Side-chain swaps in an antibody Fv directed at toxin CcdB

The target is toxin CcdB from Alphaproteobacteria, possibly a single domain of it: MKRFEVWKLATGDQPEQLVLVLQSERIDQIRTIVVAPLRPSTANLVIEKLTPQLSVQGTAYVALIPLMSAVDRRELIEKVDHAGQFDYEIMAALDRLFTGL

The starting Fv is: VH: DVQLQESGPSLVKPSQTLSLTCSVTGDSIDDGAWSWIRKFPGNRLEYMGYVSYDGVTNYNPSLKSRISITRDTSKNQYYLDLNSVTTEDTATYYCANDGLRYWGQGTLVTVSA VL: DIVLTQSPATLSVTPGNSVSLSCRASQSILKFLHWYQQKSHESPRLLIKAADSLMSGIPSRFSGSGSGTDFTLSINSVETEDFGMYFCQQGLSHPLTFGGGTKLEIK

In silico complex, binder last:
Amino acid sequence: MKRFEVWKLATGDQPEQLVLVLQSERIDQIRTIVVAPLRPSTANLVIEKLTPQLSVQGTAYVALIPLMSAVDRRELIEKVDHAGQFDYEIMAALDRLFTGL
Amino acid sequence: DVQLQESGPSLVKPSQTLSLTCSVTGDSIDDGAWSWIRKFPGNRLEYMGYVSYDGVTNYNPSLKSRISITRDTSKNQYYLDLNSVTTEDTATYYCANDGLRYWGQGTLVTVSA
Amino acid sequence: DIVLTQSPATLSVTPGNSVSLSCRASQSILKFLHWYQQKSHESPRLLIKAADSLMSGIPSRFSGSGSGTDFTLSINSVETEDFGMYFCQQGLSHPLTFGGGTKLEIK
């Protein structure tokens, strides 16, 4: 699993949640991985500079960076895409979340 | 700093294969996706396609089966092959990283008898 | 394919004045619109991502706005180094596409 890959997350009763991998693949000694949820893009979900918009297989999503969490790596069941082209926006959102700048 | 550099012939005959190399320094092609773009005379830009770190390709349908983008991670290089060229393929060819943030300098390829 | 139409094709301006360049998409691309500058004998330079996010190192006189189908690149107080070609590019769906460009030239 590489940083900025998009995966399906197993969620018990509701299996098809997409997540964005935020953790570097160089940090693999931990059984968990830090991810952010992806939601279909709507105006209600956008918080300027904190929730970047991504295109995943031609469909617009919002990355909910403030709602990042650690999940067990085994819960990532299928790679769907990679969002490396949005690295600038994702890193800017992380920077803003942790520094306020 | 990421740097990309195109190399290859500047003149190709019609019906032959145009082959270009992009050499990448400052980043690994084992991460992200790696693109080819061309600019025709008259300033029209065309996105040609990419190869990703895992070998997945995505090609502009306008190029159909003529295009192939491949990579050699041991050399940190990726390649463009465009088959059956015509004079309409005369353009400046650029390589670019994921998100098209870093571009090579571009190389003019002329297709002429 | 998503078609991007840029207008005007050429824009003549006296340094110090402000200008706006238009990009219109054939269908909604939300905010997946990027702006590039290309000067003679150079490669394209990314100015603005996602309609309005200014890239690091780009002068603050550049700004972008818009969503959906109508987008604008604005240059406040044009400087002589700003003359050249400007392209918009959509990043929503493949194949990625570019606008036809606007040439910014000295009046």

Binder residues carry H: or L: for the heavy or light chain and are numbered sequentially along each; target residues have no prefix. The heavy chain faces Lys2, Glu5, Lys79 and His82, the light chain meets a strand running from Gln53 to Ser55, and both reach the loop and helix spanning Gly84 to Glu89. All structures and binding effects described here are computed, not measured. Each round makes one swap in the working design, the best so far, and is judged against it.

1. What L:Phe32Tyr does, in the prediction, is sharply reduce binding. The original CDR-L1 ring rests against Gln53, Leu54, Ser55, Ala60 and Phe86, whereas the variant cannot be placed reliably. This partly hydrophobic patch may lack room or a partner for the added hydroxyl. Phenylalanine stays.

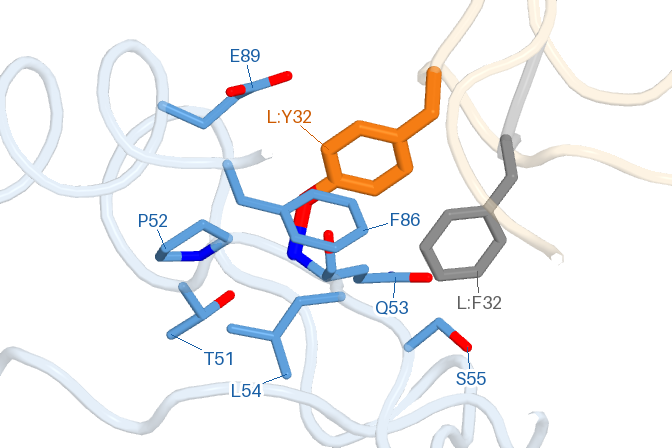
L:Phe32Tyr near Gln53, Leu54, Ser55 and Phe86, with the old side chain gray, the new one orange and target residues blue. In every panel, a dashed line is a polar contact in that particular model; a bond that most other predictions lack is treated as absent in the text.

2. H:Tyr53Phe is classed as strongly affinity-reducing in the model. The CDR-H2 tyrosine lies against Lys2, Glu5 and His82 and hydrogen-bonds to Glu5 and Lys79. Phenylalanine yields no dependable complex, suggesting that the hydroxyl anchors the ring among these charged residues. The swap is dropped.

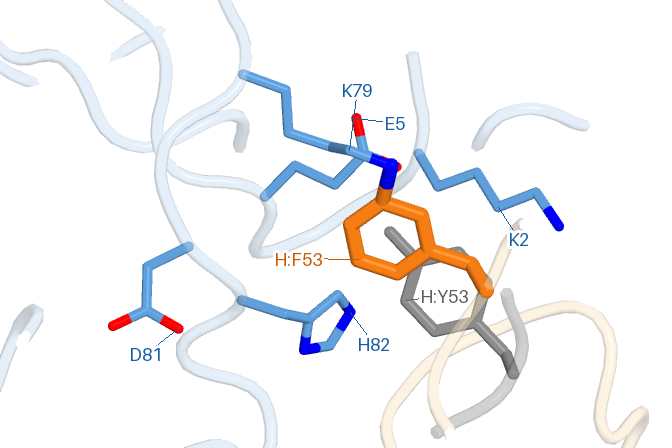
H:Tyr53Phe beside Lys2, Glu5, Lys79 and His82.

3. In this binder, H:Gly99Pro is predicted to weaken binding greatly. The CDR-H3 glycine only grazes Gln85, yet with proline the binding mode becomes uncertain. So faint a contact explains little; the loop may need glycine's small size or backbone freedom. Glycine remains.

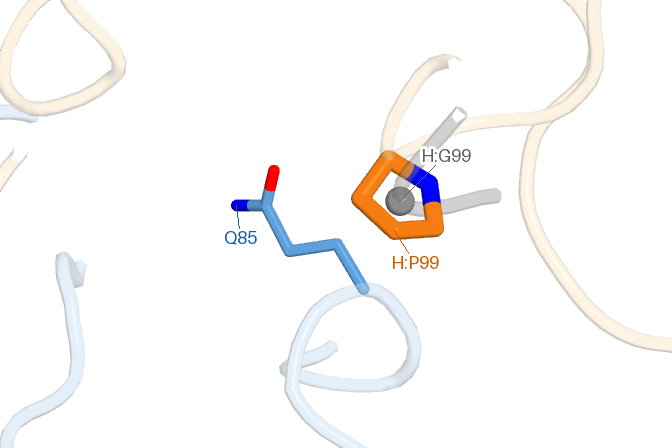
H:Gly99Pro next to Gln85.

4. What L:Gly91Ser is expected to do is boost binding. Glycine in CDR-L3 brushes Ser55 and Gln85, and serine extends this light touch to Phe86. A small polar side chain may fill spare space, although the contacts hardly account for the gain. The swap enters the working design.

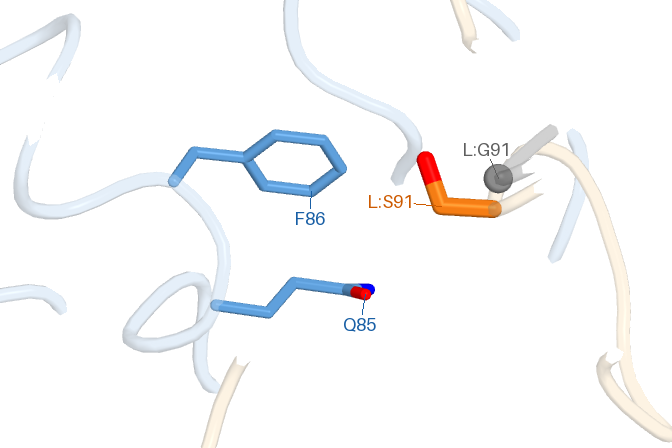
L:Gly91Ser alongside Gln85 and Phe86.

5. H:Gly99Asp ranks as strongly affinity-reducing by computation. Glycine's glancing contact with Gln85 again gives way to an unreliable complex. That two such different replacements fare alike points to a need for glycine itself, and it is retained.

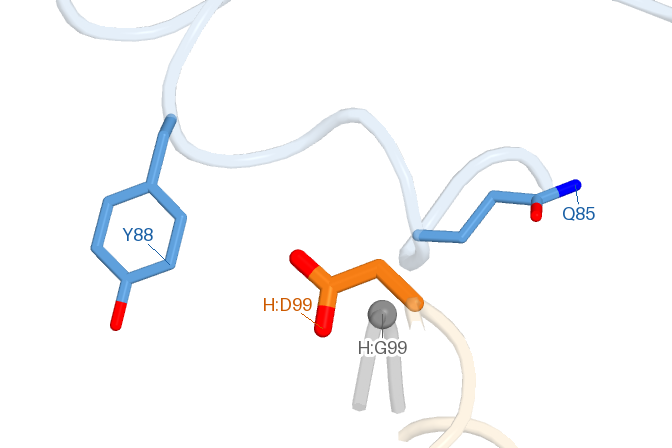
H:Gly99Asp near Gln85 and Tyr88.

6. In this binder, H:Arg101Phe markedly lowers predicted binding. The CDR-H3 arginine leans on Tyr88, while phenylalanine finds no lasting contact. Arginine also pairs with Asp87 in the starting design, so both its reach and its charge may suit this acidic helix. It is kept.

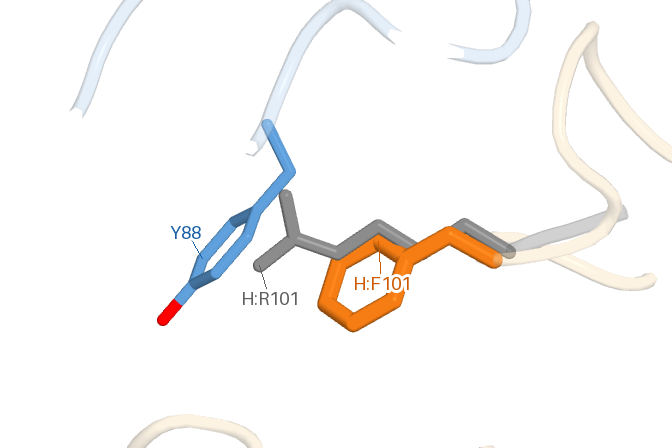
H:Arg101Phe beside Tyr88.

7. What H:Asp98Asn does, as modelled, is cut binding substantially. Both CDR-H3 side chains sit against Gly84 and Gln85, and asparagine even adds hydrogen bonds to their backbone. However, L:Lys49 loses its bond to the Gln85 backbone. The negative charge may help organize this polar network, and aspartate stays.

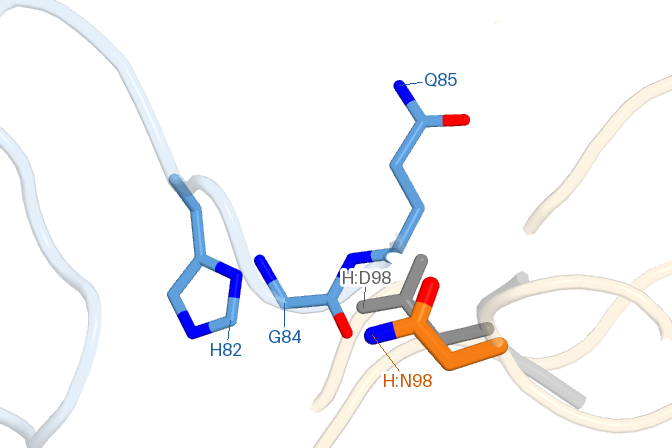
H:Asp98Asn near His82, Gly84 and Gln85.

8. L:Phe32Ile is classed as affinity-enhancing in the prediction. Isoleucine keeps Gln53, Leu54 and Phe86 but gives up Ser55 and Ala60. Meanwhile, L:Leu30 gains contact with Gln53 and Ala60, and the L:Lys31 backbone hydrogen-bonds to Gln53. A smaller hydrophobic group seems to let CDR-L1 settle closer, consistent with the poor showing of the larger tyrosine. The swap is carried forward.

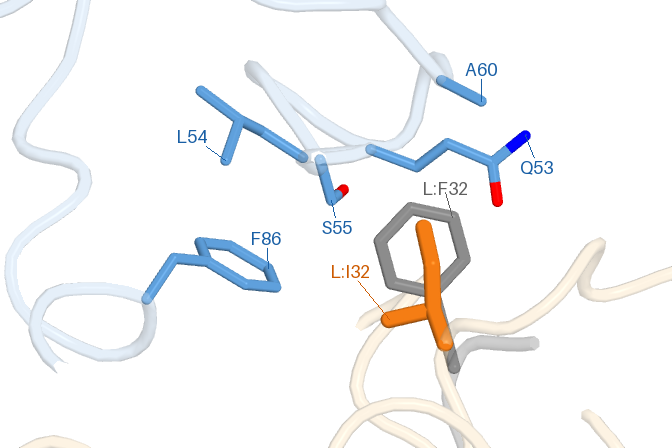
L:Phe32Ile among Gln53, Leu54, Ser55, Ala60 and Phe86.

9. In this binder, L:Ser91Asn is expected to reduce binding severely. By now serine hydrogen-bonds to Gln85 and nestles against Phe86; asparagine preserves the bond but loses the packing. The space apparently suits something larger than glycine yet smaller than an amide. Serine remains.

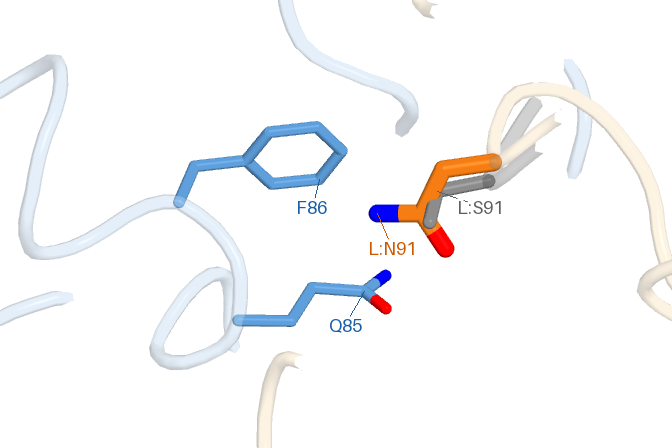
L:Ser91Asn next to Gln85 and Phe86.

10. What H:Asp98Thr does is greatly diminish computed binding. Threonine still lies against Gly84 and Gln85 but lacks the hydrogen bond that aspartate now makes to the Gln85 backbone. Since asparagine forms such bonds and also fares badly, the missing carboxylate is the likelier common cause. The swap is discarded.

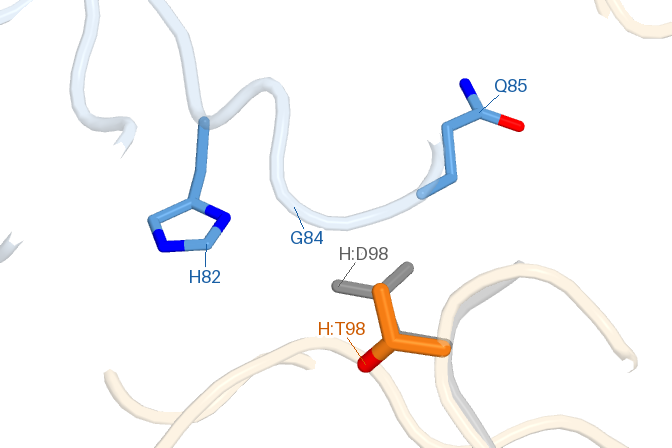
H:Asp98Thr beside His82, Gly84 and Gln85.

11. L:Leu30Val counts as affinity-enhancing in the model. Valine covers Gln53 and Ala60 just as leucine does. The L:Lys31 backbone bond to Gln53 disappears, but L:Ile32 now reaches Ser55 and L:Leu92 meets Thr59. The shorter side chain may allow neighbouring residues to pack more snugly. Valine joins the working design.

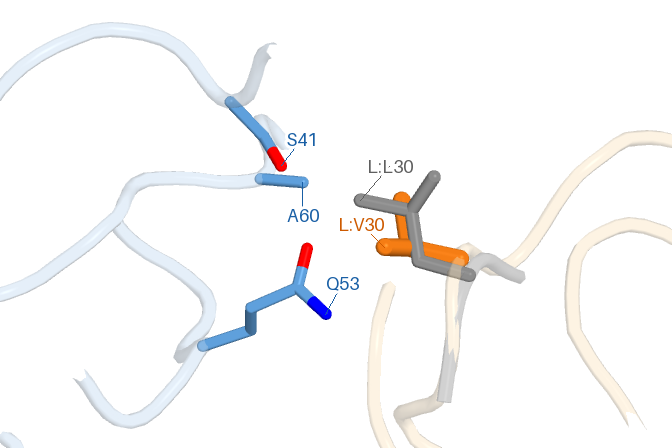
L:Leu30Val near Ser41, Gln53 and Ala60.

12. In this binder, H:Ser52Leu leaves predicted binding about the same. Serine in CDR-H2 has no persistent target contact, whereas leucine reaches His82. Extra hydrophobic contact with this polar residue seems to be worth little, and the swap is not adopted.

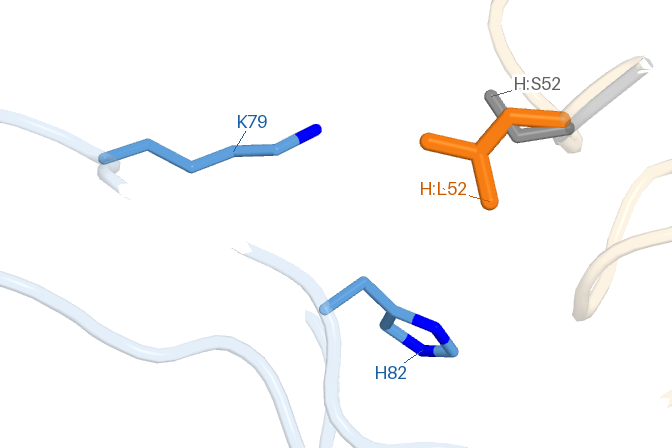
H:Ser52Leu alongside Lys79 and His82.

13. What L:His94Tyr is predicted to do is leave binding essentially as it was. The CDR-L3 histidine makes no consistent contact, and tyrosine merely skims Gln85. The position is probably too peripheral for the choice of ring to matter. Histidine stays.

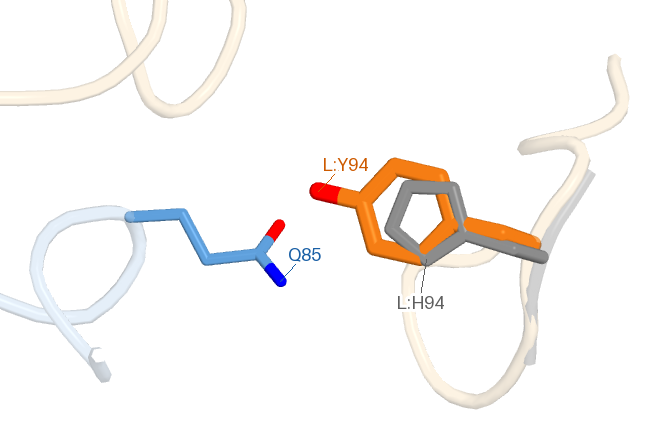
L:His94Tyr near Gln85.

14. H:Asp54Phe is computed to be strongly affinity-reducing. The CDR-H2 aspartate forms a salt bridge with Lys79, and the variant has no trustworthy placement on the target. A bulky, neutral ring presumably cannot stand in for that charge pairing. Aspartate is retained.

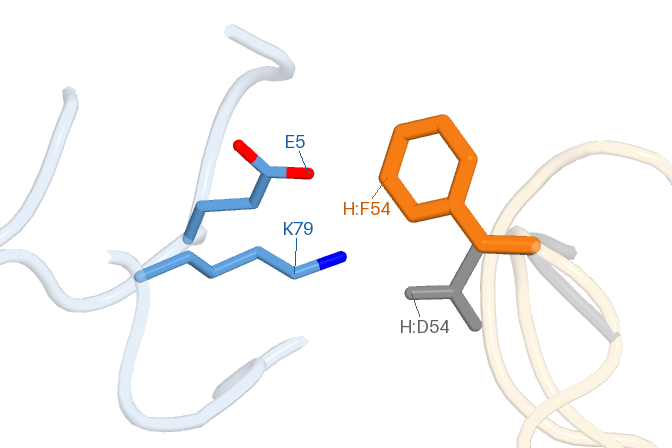
H:Asp54Phe near Glu5 and Lys79, with the variant laid onto the earlier design's pose.

15. In this binder, L:Leu92Thr causes a large drop in modelled binding. The backbone hydrogen bond from CDR-L3 to Ser55 survives, but leucine's packing against Gly58, Thr59 and Ala60 is lost. Threonine is probably too short and polar to cover that surface, so leucine remains.

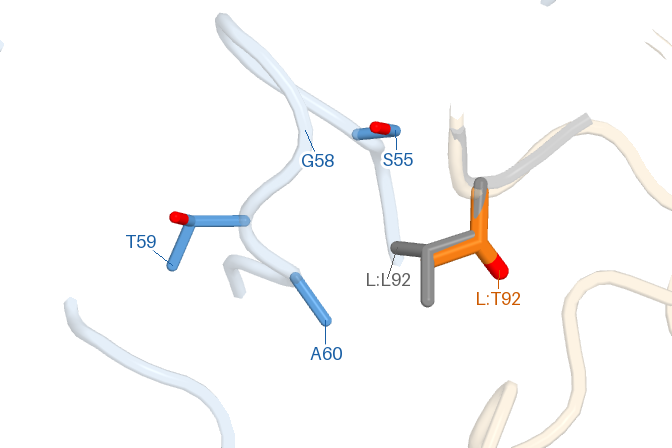
L:Leu92Thr beside Ser55, Gly58, Thr59 and Ala60.

The best design overall emerges from round 11 and combines L:Gly91Ser, L:Phe32Ile and L:Leu30Val. It is predicted to bind far better than the starting Fv, with a confidently modelled interface.

Its sequence is: VH: DVQLQESGPSLVKPSQTLSLTCSVTGDSIDDGAWSWIRKFPGNRLEYMGYVSYDGVTNYNPSLKSRISITRDTSKNQYYLDLNSVTTEDTATYYCANDGLRYWGQGTLVTVSA VL: DIVLTQSPATLSVTPGNSVSLSCRASQSIVKILHWYQQKSHESPRLLIKAADSLMSGIPSRFSGSGSGTDFTLSINSVETEDFGMYFCQQSLSHPLTFGGGTKLEIK

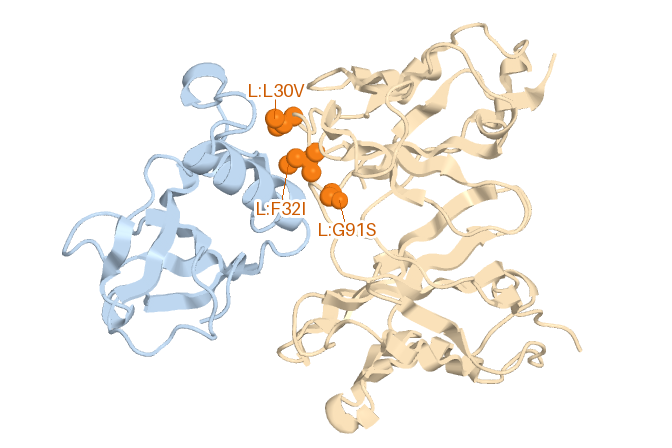
The final complex, with the target pale blue, the binder pale orange and side chains that differ from the start as orange spheres.

Against CcdB, the predictions favor a polar heavy-chain face: H:Tyr53 with its hydroxyl for Glu5 and Lys79, H:Asp54 for Lys79, H:Asp98 at Gly84 and Gln85, and H:Arg101 for Asp87 and Tyr88, with H:Gly99 left in place. On the light chain they favor compact, branched hydrophobic residues, L:Val30 and L:Ile32, over Gln53 to Ser55, Ala60 and Phe86. They also favor the small hydroxyl of L:Ser91 at Gln85 and the full reach of L:Leu92 across Gly58 to Ala60. L:Lys49 pairs with Glu89, though it is never varied.

The changes to avoid, by the same predictions, are stripping the heavy chain of those charges or that hydroxyl, replacing H:Gly99, adding bulk at L:Ile32 or L:Ser91, and making L:Leu92 short and polar. New contacts from H:Ser52 or L:His94 offer no evident gain: this site appears to reward close fit and matched charge more than added contact alone.